An antibody Fv against a Streptomyces Rieske iron-sulfur subunit

The most distinctive residue of this site is a histidine set between two cysteines, in a loop of the Rieske iron-sulfur subunit of the Streptomyces cytochrome bc1 complex. The binder was an antibody Fv. All structures and outcomes here came from prediction rather than measurement, and real binding may differ.

Target sequence, possibly a single domain of the subunit: MVVTQPTAGEFKAFSAVCTHQGCLVNKVADGTIDCPCHGSKYRIADGSVAHGPATRPLPAEEIIVSGESITLA

Starting Fv: VH: EVQLVQSGAEVKKPGASVKVSCKASGFTFTYLFMHWVRQRPGQGLEWIGWINPYNGYTMFDPKFQGKARITVDASISTAYLELSRLRSDDTAVYYCSRPGLDYWGQGTLVTVSS VL: AVVMTQTPLSLPVTLGQPASISCKSSQSLVYGDRPAFVNWFQQRPGQSPKRLIYLASNRDSGVPDRFSGSGSGTDFTLKISRVEAEDLGVYYCWQDLDDPLTFGQGTKLEIK

A model of the two together, with the target as the first chain:
Amino acid sequence: MVVTQPTAGEFKAFSAVCTHQGCLVNKVADGTIDCPCHGSKYRIADGSVAHGPATRPLPAEEIIVSGESITLA
Amino acid sequence: EVQLVQSGAEVKKPGASVKVSCKASGFTFTYLFMHWVRQRPGQGLEWIGWINPYNGYTMFDPKFQGKARITVDASISTAYLELSRLRSDDTAVYYCSRPGLDYWGQGTLVTVSS
Amino acid sequence: AVVMTQTPLSLPVTLGQPASISCKSSQSLVYGDRPAFVNWFQQRPGQSPKRLIYLASNRDSGVPDRFSGSGSGTDFTLKISRVEAEDLGVYYCWQDLDDPLTFGQGTKLEIK
Repeated sequence: MVVTQPTAGEFKAFSAVCTHQGCLVNKVADGTIDCPCHGSKYRIADGSVAHGPATRPLPAEEIIVSGESITLA
Repeated sequence: EVQLVQSGAEVKKPGASVKVSCKASGFTFTYLFMHWVRQRPGQGLEWIGWINPYNGYTMFDPKFQGKARITVDASISTAYLELSRLRSDDTAVYYCSRPGLDYWGQGTLVTVSS
Repeated sequence: AVVMTQTPLSLPVTLGQPASISCKSSQSLVYGDRPAFVNWFQQRPGQSPKRLIYLASNRDSGVPDRFSGSGSGTDFTLKISRVEAEDLGVYYCWQDLDDPLTFGQGTKLEIK
């Protein structure tokens, strides 16, 4: 799971498994979630593909934000 | 150290099914797709498909759609390839591999003969 | 599906001499400004394939520097600068830009 904060206090979560060939994403920077294997990038707001070669978005994960804790629903 | 350890060789009759296992260690099983590839005697390599162990999604080469089924048991870090309605031309070594095909299991020979 | 075509299919060589294997794809393997998504295996007799080169030209860990990959677009080459006895086996190119992953037919490297 990768957790992002697209706007202050708003948290989103996505699968960390790249949809191209199944590598683990390894970086969240500059508005994207980045996969190191082939250079796919996904938008932090909704997991949509920002740069290929991936063509499918990262699946969203449901989370519970409680105080300082974030857990899967 | 990464290991992909596959189940042993199988001998089957035409029309039967077979289920090959691939047990992973040395990395987090649910973080990477598992790919399956076969190599028929004296022939090159054929990609069968992948599974995302996190959510169970699969993708197949069209020629294996309906022939192959890929599943996982994440509790034991194991992927499975099941082939149905076996024919003699399904005789091959079947390999599991990680993304980028950077590490391969030792292979499982499946022999289909009458 | 992307067709990968290797030449030659059989390559007899003398130890210490160079070897070169060609791989052509039916469509471009370049995406944007990234390296081409072509890769190379070595398969020694009785063994699983071992990746040598990924993203056209990057050697995997532990692969000797006598192996090099090059090319762009649809034309790719694996070179061995000085063939050693341990290099005996079959070499495959393959692409991982698109599903299904597809492989060349293999080139059998034989020592004369």

Numbering is sequential along each chain. Antibody residues are marked HC (heavy chain) or LC (light chain), and unmarked residues are the target's. Each variant was built on and compared with the incumbent, the best design up to that point.

1. HC Gly100Leu added a side chain in CDR-H3, where the glycine had no steady contact with the target. After this mutation the Fv was predicted to bind more tightly, and it became the incumbent. The leucine packed against Cys37 and His38, while HC Pro99 lost contact with Gln21. The hydrophobic side chain probably filled space that glycine had left empty.

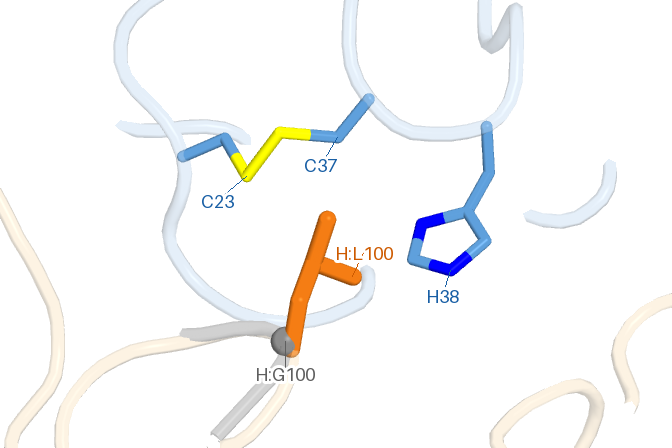
HC Gly100Leu beside Cys23, Cys37 and His38, with old side chains in gray, new ones in orange and target residues in blue. The close-ups each come from a single predicted structure, whose polar contacts are dashed; some don't hold up in repeat predictions, and the text doesn't count them.

2. HC Pro99Ser changed the adjacent residue, which lay against Gly22. The predicted outcome was a large improvement, and the serine was carried forward. It hydrogen-bonded to the backbone of Gln21 and Gly22, while HC Leu100 reached Cys23 and LC Arg34 bonded to the Pro36 backbone. HC Phe33 and HC His35 gave up their bonds to Gly22 and Gln21, and HC Leu32 left Cys23. Unlike proline, serine can donate hydrogen bonds, which probably suited this exposed backbone.

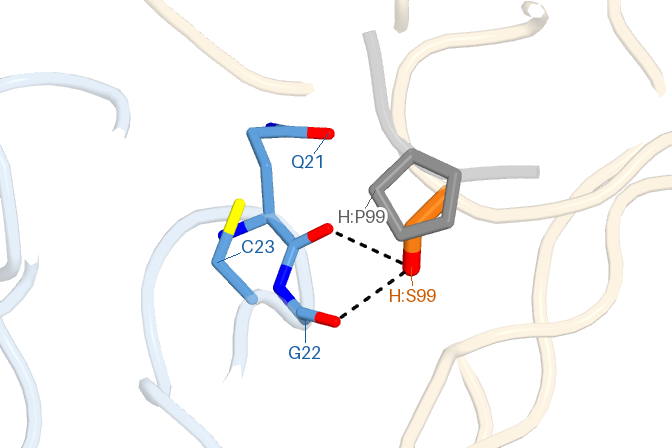
HC Pro99Ser with Gln21, Gly22 and Cys23.

3. HC Tyr31Leu + LC Asp96Ala altered two loops. The CDR-H1 tyrosine rested on Leu24, while the CDR-L3 aspartate packed against Gln21 and His38, bonding to His38 and, through its own backbone, to His20. The pair was a large predicted loss for binding and was dropped. The Fv could no longer be placed with confidence. Removing the carboxylate was a plausible cause, but this variant could not separate the two mutations.

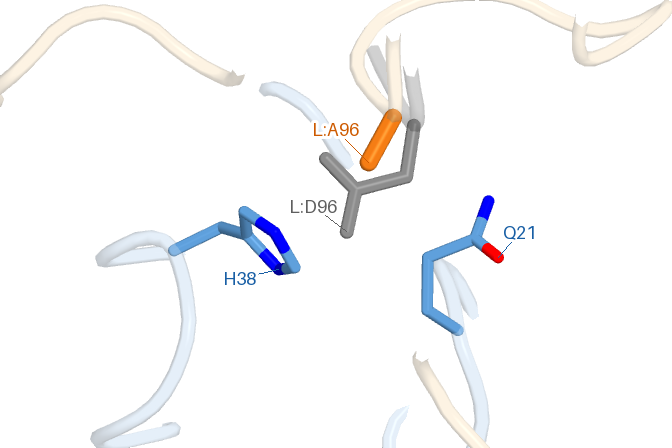
LC Asp96Ala with Gln21 and His38.

4. LC Tyr31Phe removed the hydroxyl from a CDR-L1 residue that lay across His51, Gly52 and Pro53 and bonded to the Gly52 backbone. Grafting it onto the incumbent left the modelled grip about the same, so the tyrosine stayed. Phenylalanine kept the packing without the hydrogen bond, which apparently contributed little.

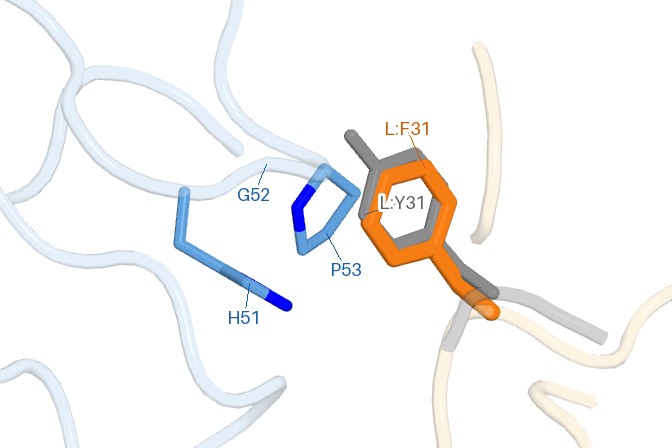
LC Tyr31Phe with His51, Gly52 and Pro53.

5. HC Ser99Ile replaced the serine bonded to the backbone of Gln21 and Gly22. With it, the Fv was expected to bind far more loosely, and the serine was retained. No reliable pose emerged. Isoleucine has no hydroxyl, and its branched bulk probably fitted poorly so near the target's main chain.

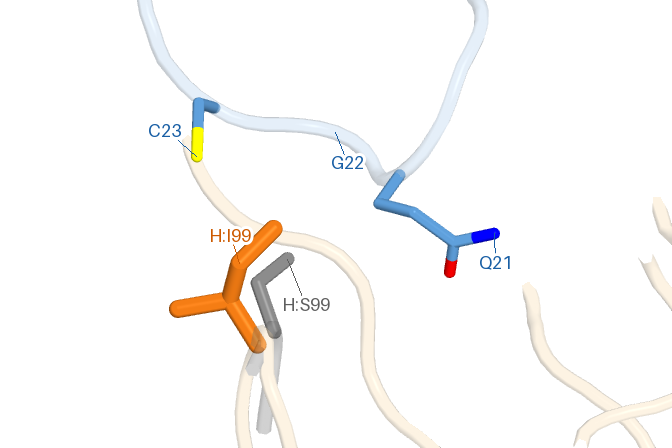
HC Ser99Ile with Gln21, Gly22 and Cys23.

6. HC Asn52Tyr enlarged a CDR-H2 residue that only grazed Val17. The computed effect on engagement was a loss, and the asparagine stayed. Yet the tyrosine bonded to Ser15 and the Val17 backbone and packed against Val17 and Pro59, and its neighbors gained contacts too. Against that, HC Phe33 left Val17 and LC Tyr31 lost its bond to Gly52. The ring may have shifted the Fv, but the contacts did not clearly explain the result.

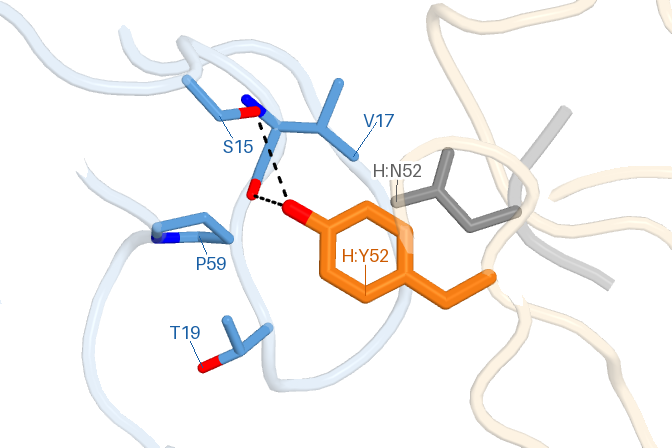
HC Asn52Tyr with Ser15, Val17, Thr19 and Pro59.

7. LC Arg34Thr + LC Phe37His changed two CDR-L1 residues. The arginine bonded to the backbone of Pro36 and Cys37 and lay along His38 and Gly39, and the phenylalanine touched His38 and Pro53. The combination was a large loss for predicted binding and was discarded. Threonine scarcely reached His38 and Gly39, and the new histidine kept His38 but lost Pro53, which LC Leu97 now touched. Thinner packing at either position could have been responsible.

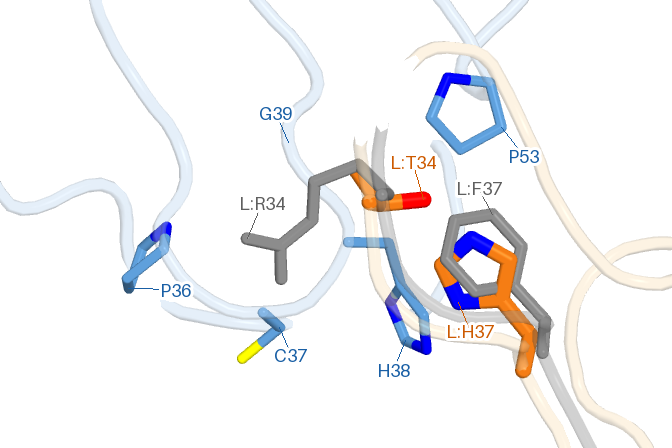
LC Arg34Thr + LC Phe37His with Pro36, Cys37, His38, Gly39 and Pro53.

8. LC Phe37Leu + LC Leu97Phe exchanged the ring against His38 and Pro53 and a CDR-L3 leucine whose backbone bonded to His20. Adding both loosened the modelled grip, and neither was kept. The new residues preserved those contacts, but LC Arg34 lost both its bonds to the target backbone and its packing against His38. One mutation or both may have disturbed the seating of CDR-L1.

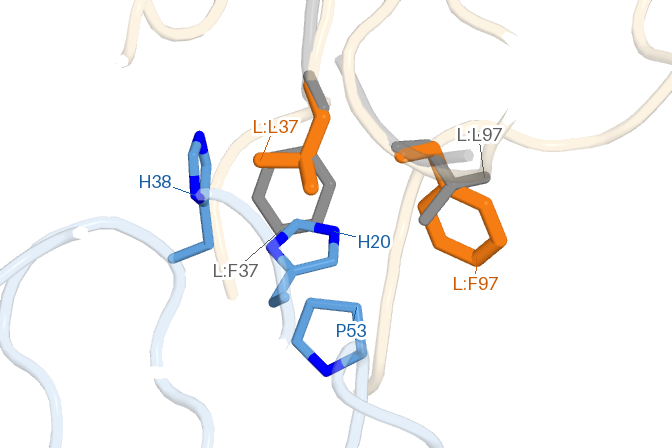
LC Phe37Leu + LC Leu97Phe with His20, His38 and Pro53.

9. HC Leu100Gly removed the side chain now lying against Cys23 and Cys37. After this reversion the Fv was predicted to bind far more loosely, so the leucine remained. The pose became uncertain, although the starting design had docked with glycine here. This suggested that HC Ser99 needed the neighboring leucine as an anchor.

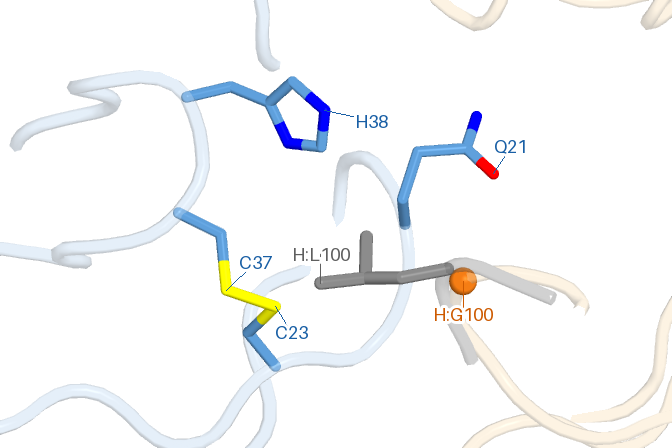
HC Leu100Gly with Gln21, Cys23, Cys37 and His38.

10. HC Tyr54Arg + LC Arg34Met came next. The CDR-H2 tyrosine touched Ser15 and hydrogen-bonded to Glu61, and the arginine still bonded to Pro36 and Cys37 and packed along His38 and Gly39. The predicted outcome was an improvement, and this variant became the incumbent. HC Arg54 formed a salt bridge with Glu61. LC Met34 kept the packing without the hydrogen bonds, and LC Tyr31 lost its bond to Gly52. Charge pairing and a long nonpolar side chain were both plausible benefits, but neither was tested alone.

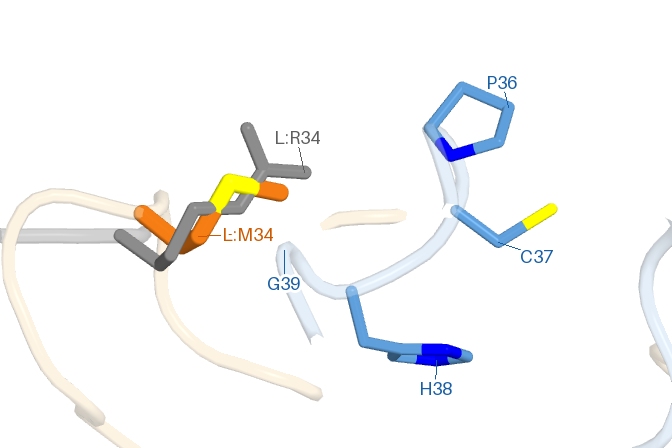
LC Arg34Met with Pro36, Cys37, His38 and Gly39.

11. HC Tyr31Phe took the hydroxyl off the ring resting on Leu24. It was binding-neutral in the prediction and was not adopted. Phenylalanine made the same contact, so the hydroxyl seemed dispensable.

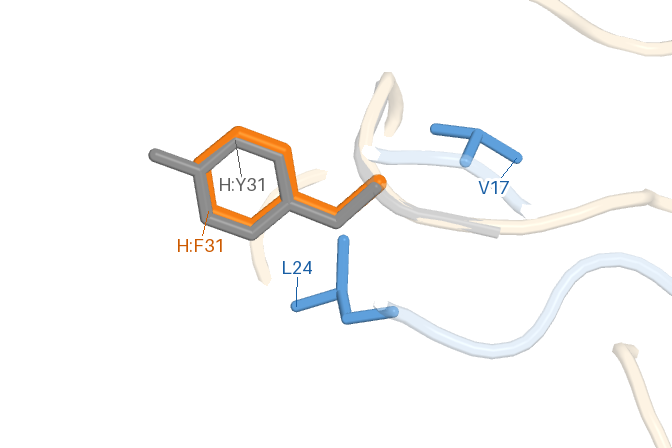
HC Tyr31Phe with Val17 and Leu24.

12. LC Tyr31Val shortened the side chain covering His51, Gly52 and Pro53. Grafting it on left the computed grip essentially unchanged, and the incumbent stood. Valine only brushed Gly52 and Pro53, suggesting that even the ring's packing mattered little.

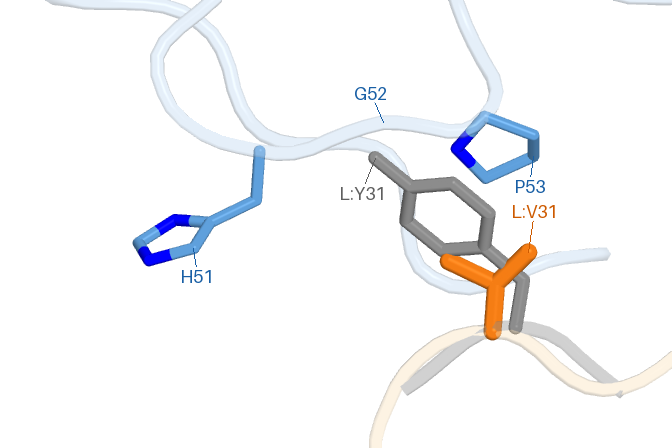
LC Tyr31Val with His51, Gly52 and Pro53.

13. HC Leu32Tyr enlarged a CDR-H1 residue in glancing contact with Val17 and Gly22. Afterwards the Fv was expected to bind much as before, and the leucine stayed. The tyrosine just reached Gly22, so its extra bulk apparently found nothing useful to pack against.

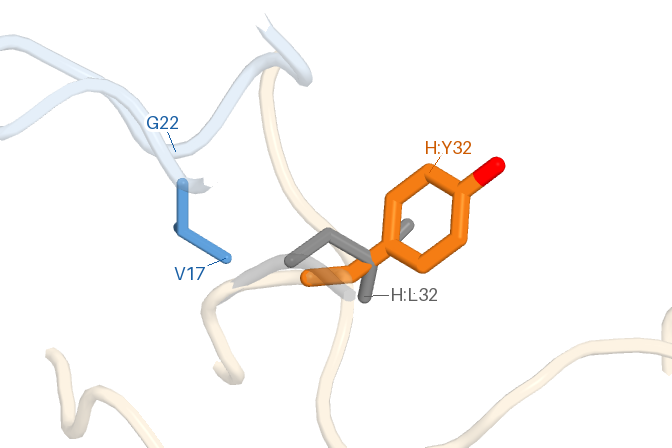
HC Leu32Tyr with Val17 and Gly22.

14. LC Asp96Ser changed the aspartate that contacted His20, Gln21 and His38. The predicted result was a large loss, and the aspartate was kept. As in variant 3, no dependable pose was found, this time from a single mutation. Serine, like alanine, is short and uncharged, and probably could not replace the carboxylate as a partner for His38.

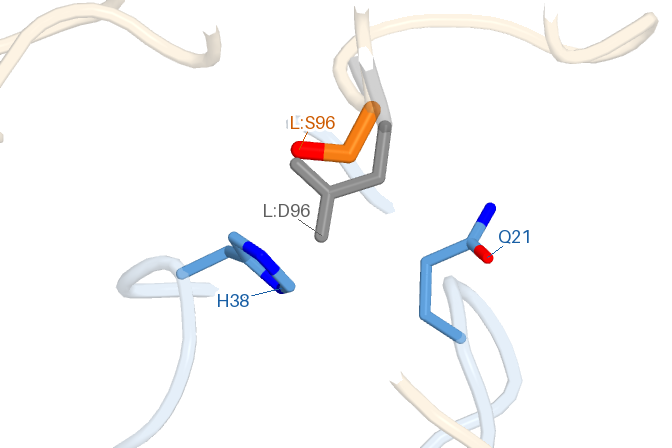
LC Asp96Ser with Gln21 and His38.

15. LC Leu97Lys put a charge on the residue whose backbone bonded to His20. It was computed to be binding-neutral and was not carried forward. The bond survived, as suits a contact that does not involve the side chain.

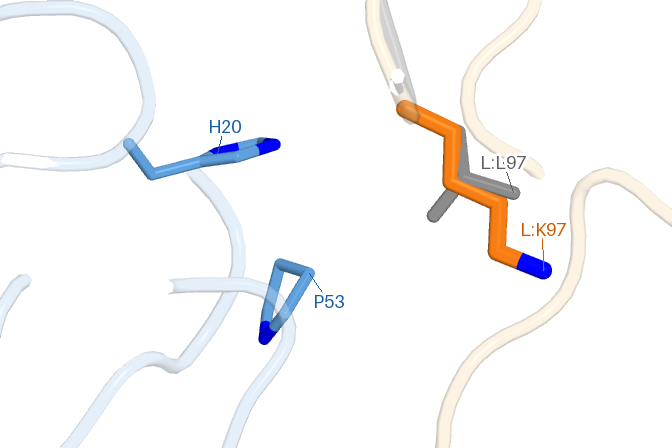
LC Leu97Lys with His20 and Pro53.

16. HC Tyr57Leu replaced a CDR-H2 ring that lay against Arg56. On the incumbent it left the modelled grip about the same, so the tyrosine remained. Leucine hardly touched Arg56, implying that this packing added little.

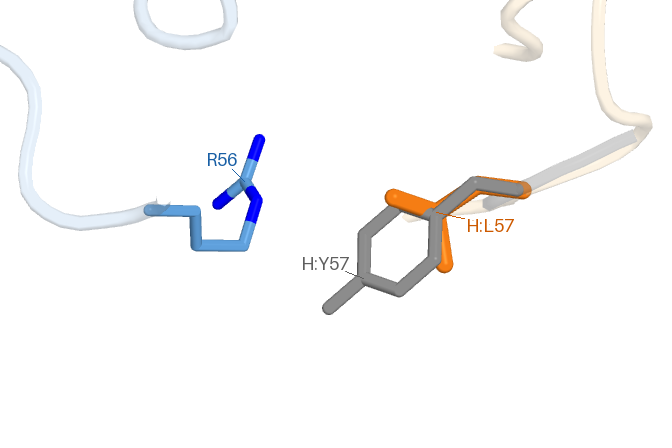
HC Tyr57Leu with Arg56.

17. HC Tyr57Asp swapped the same ring against Arg56 for an acid. The Fv was predicted to bind as before, and the incumbent was unchanged. Aspartate made no steady contact with the target, so a nearby opposite charge was not enough to form a salt bridge.

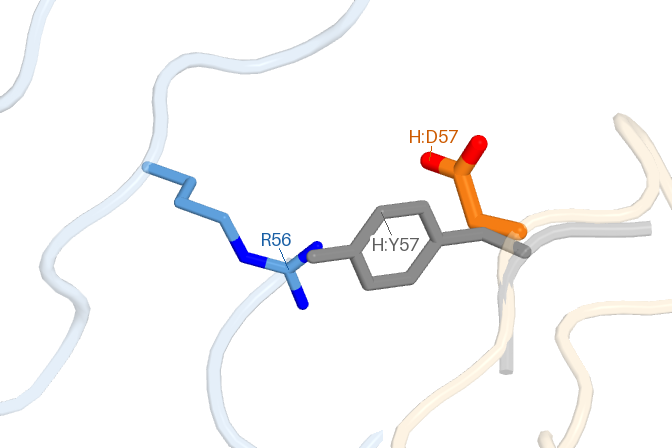
HC Tyr57Asp with Arg56.

18. HC Tyr31Asp + LC Leu97Phe revisited the contact with Leu24 and the backbone bond to His20. The predicted outcome was no real change, and neither was adopted. Both contacts persisted. This tolerance pointed toward LC Asp96Ala as the culprit in variant 3 and LC Phe37Leu in variant 8, although the incumbent had since changed and neither was tried alone.

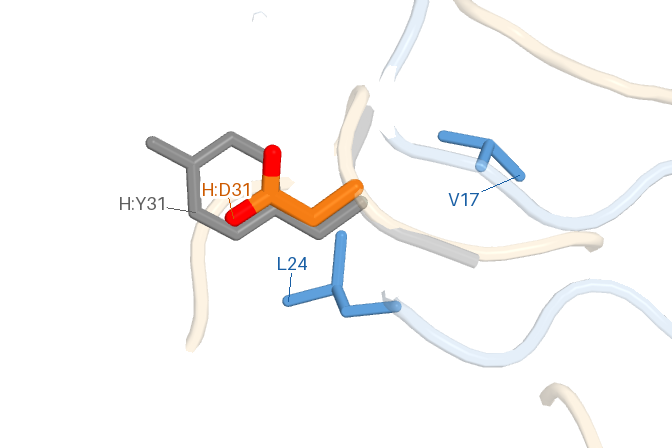
HC Tyr31Asp with Val17 and Leu24.

The best design overall was variant 10, carrying HC Tyr54Arg + HC Pro99Ser + HC Gly100Leu + LC Arg34Met. It was predicted to bind far better than the starting Fv, with a confidently modelled interface.

Final Fv: VH: EVQLVQSGAEVKKPGASVKVSCKASGFTFTYLFMHWVRQRPGQGLEWIGWINPRNGYTMFDPKFQGKARITVDASISTAYLELSRLRSDDTAVYYCSRSLLDYWGQGTLVTVSS VL: AVVMTQTPLSLPVTLGQPASISCKSSQSLVYGDMPAFVNWFQQRPGQSPKRLIYLASNRDSGVPDRFSGSGSGTDFTLKISRVEAEDLGVYYCWQDLDDPLTFGQGTKLEIK

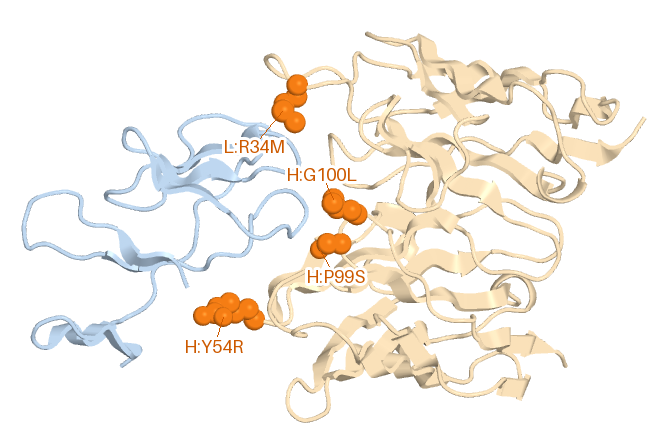
The whole final complex, with the target in pale blue, the Fv in pale orange and side chains that differ from the start as orange spheres.

What the predictions favored above all was a close fit to the two loops bearing His20 and His38. That meant a small hydrogen-bond donor at HC 99 for the Gln21 and Gly22 backbone, a hydrophobic leucine at HC 100 against Cys23 and Cys37, and aspartate at LC 96 for His38. Less certainly, because the mutations came in pairs, they favored phenylalanine at LC 37 against His38 and Pro53, a long side chain at LC 34 along His38 and Gly39, and a positive charge at HC 54 facing Glu61. HC Phe33, HC Trp50 and LC Asp99 also contacted the target but were never varied.

HC 31, HC 32, HC 57, LC 31 and LC 97 tolerated substitution without a predicted gain. The models argued against a bulky hydrophobe at HC 99, glycine at HC 100 and a short neutral residue at LC 96, and also against tyrosine at HC 52, despite the contacts it added.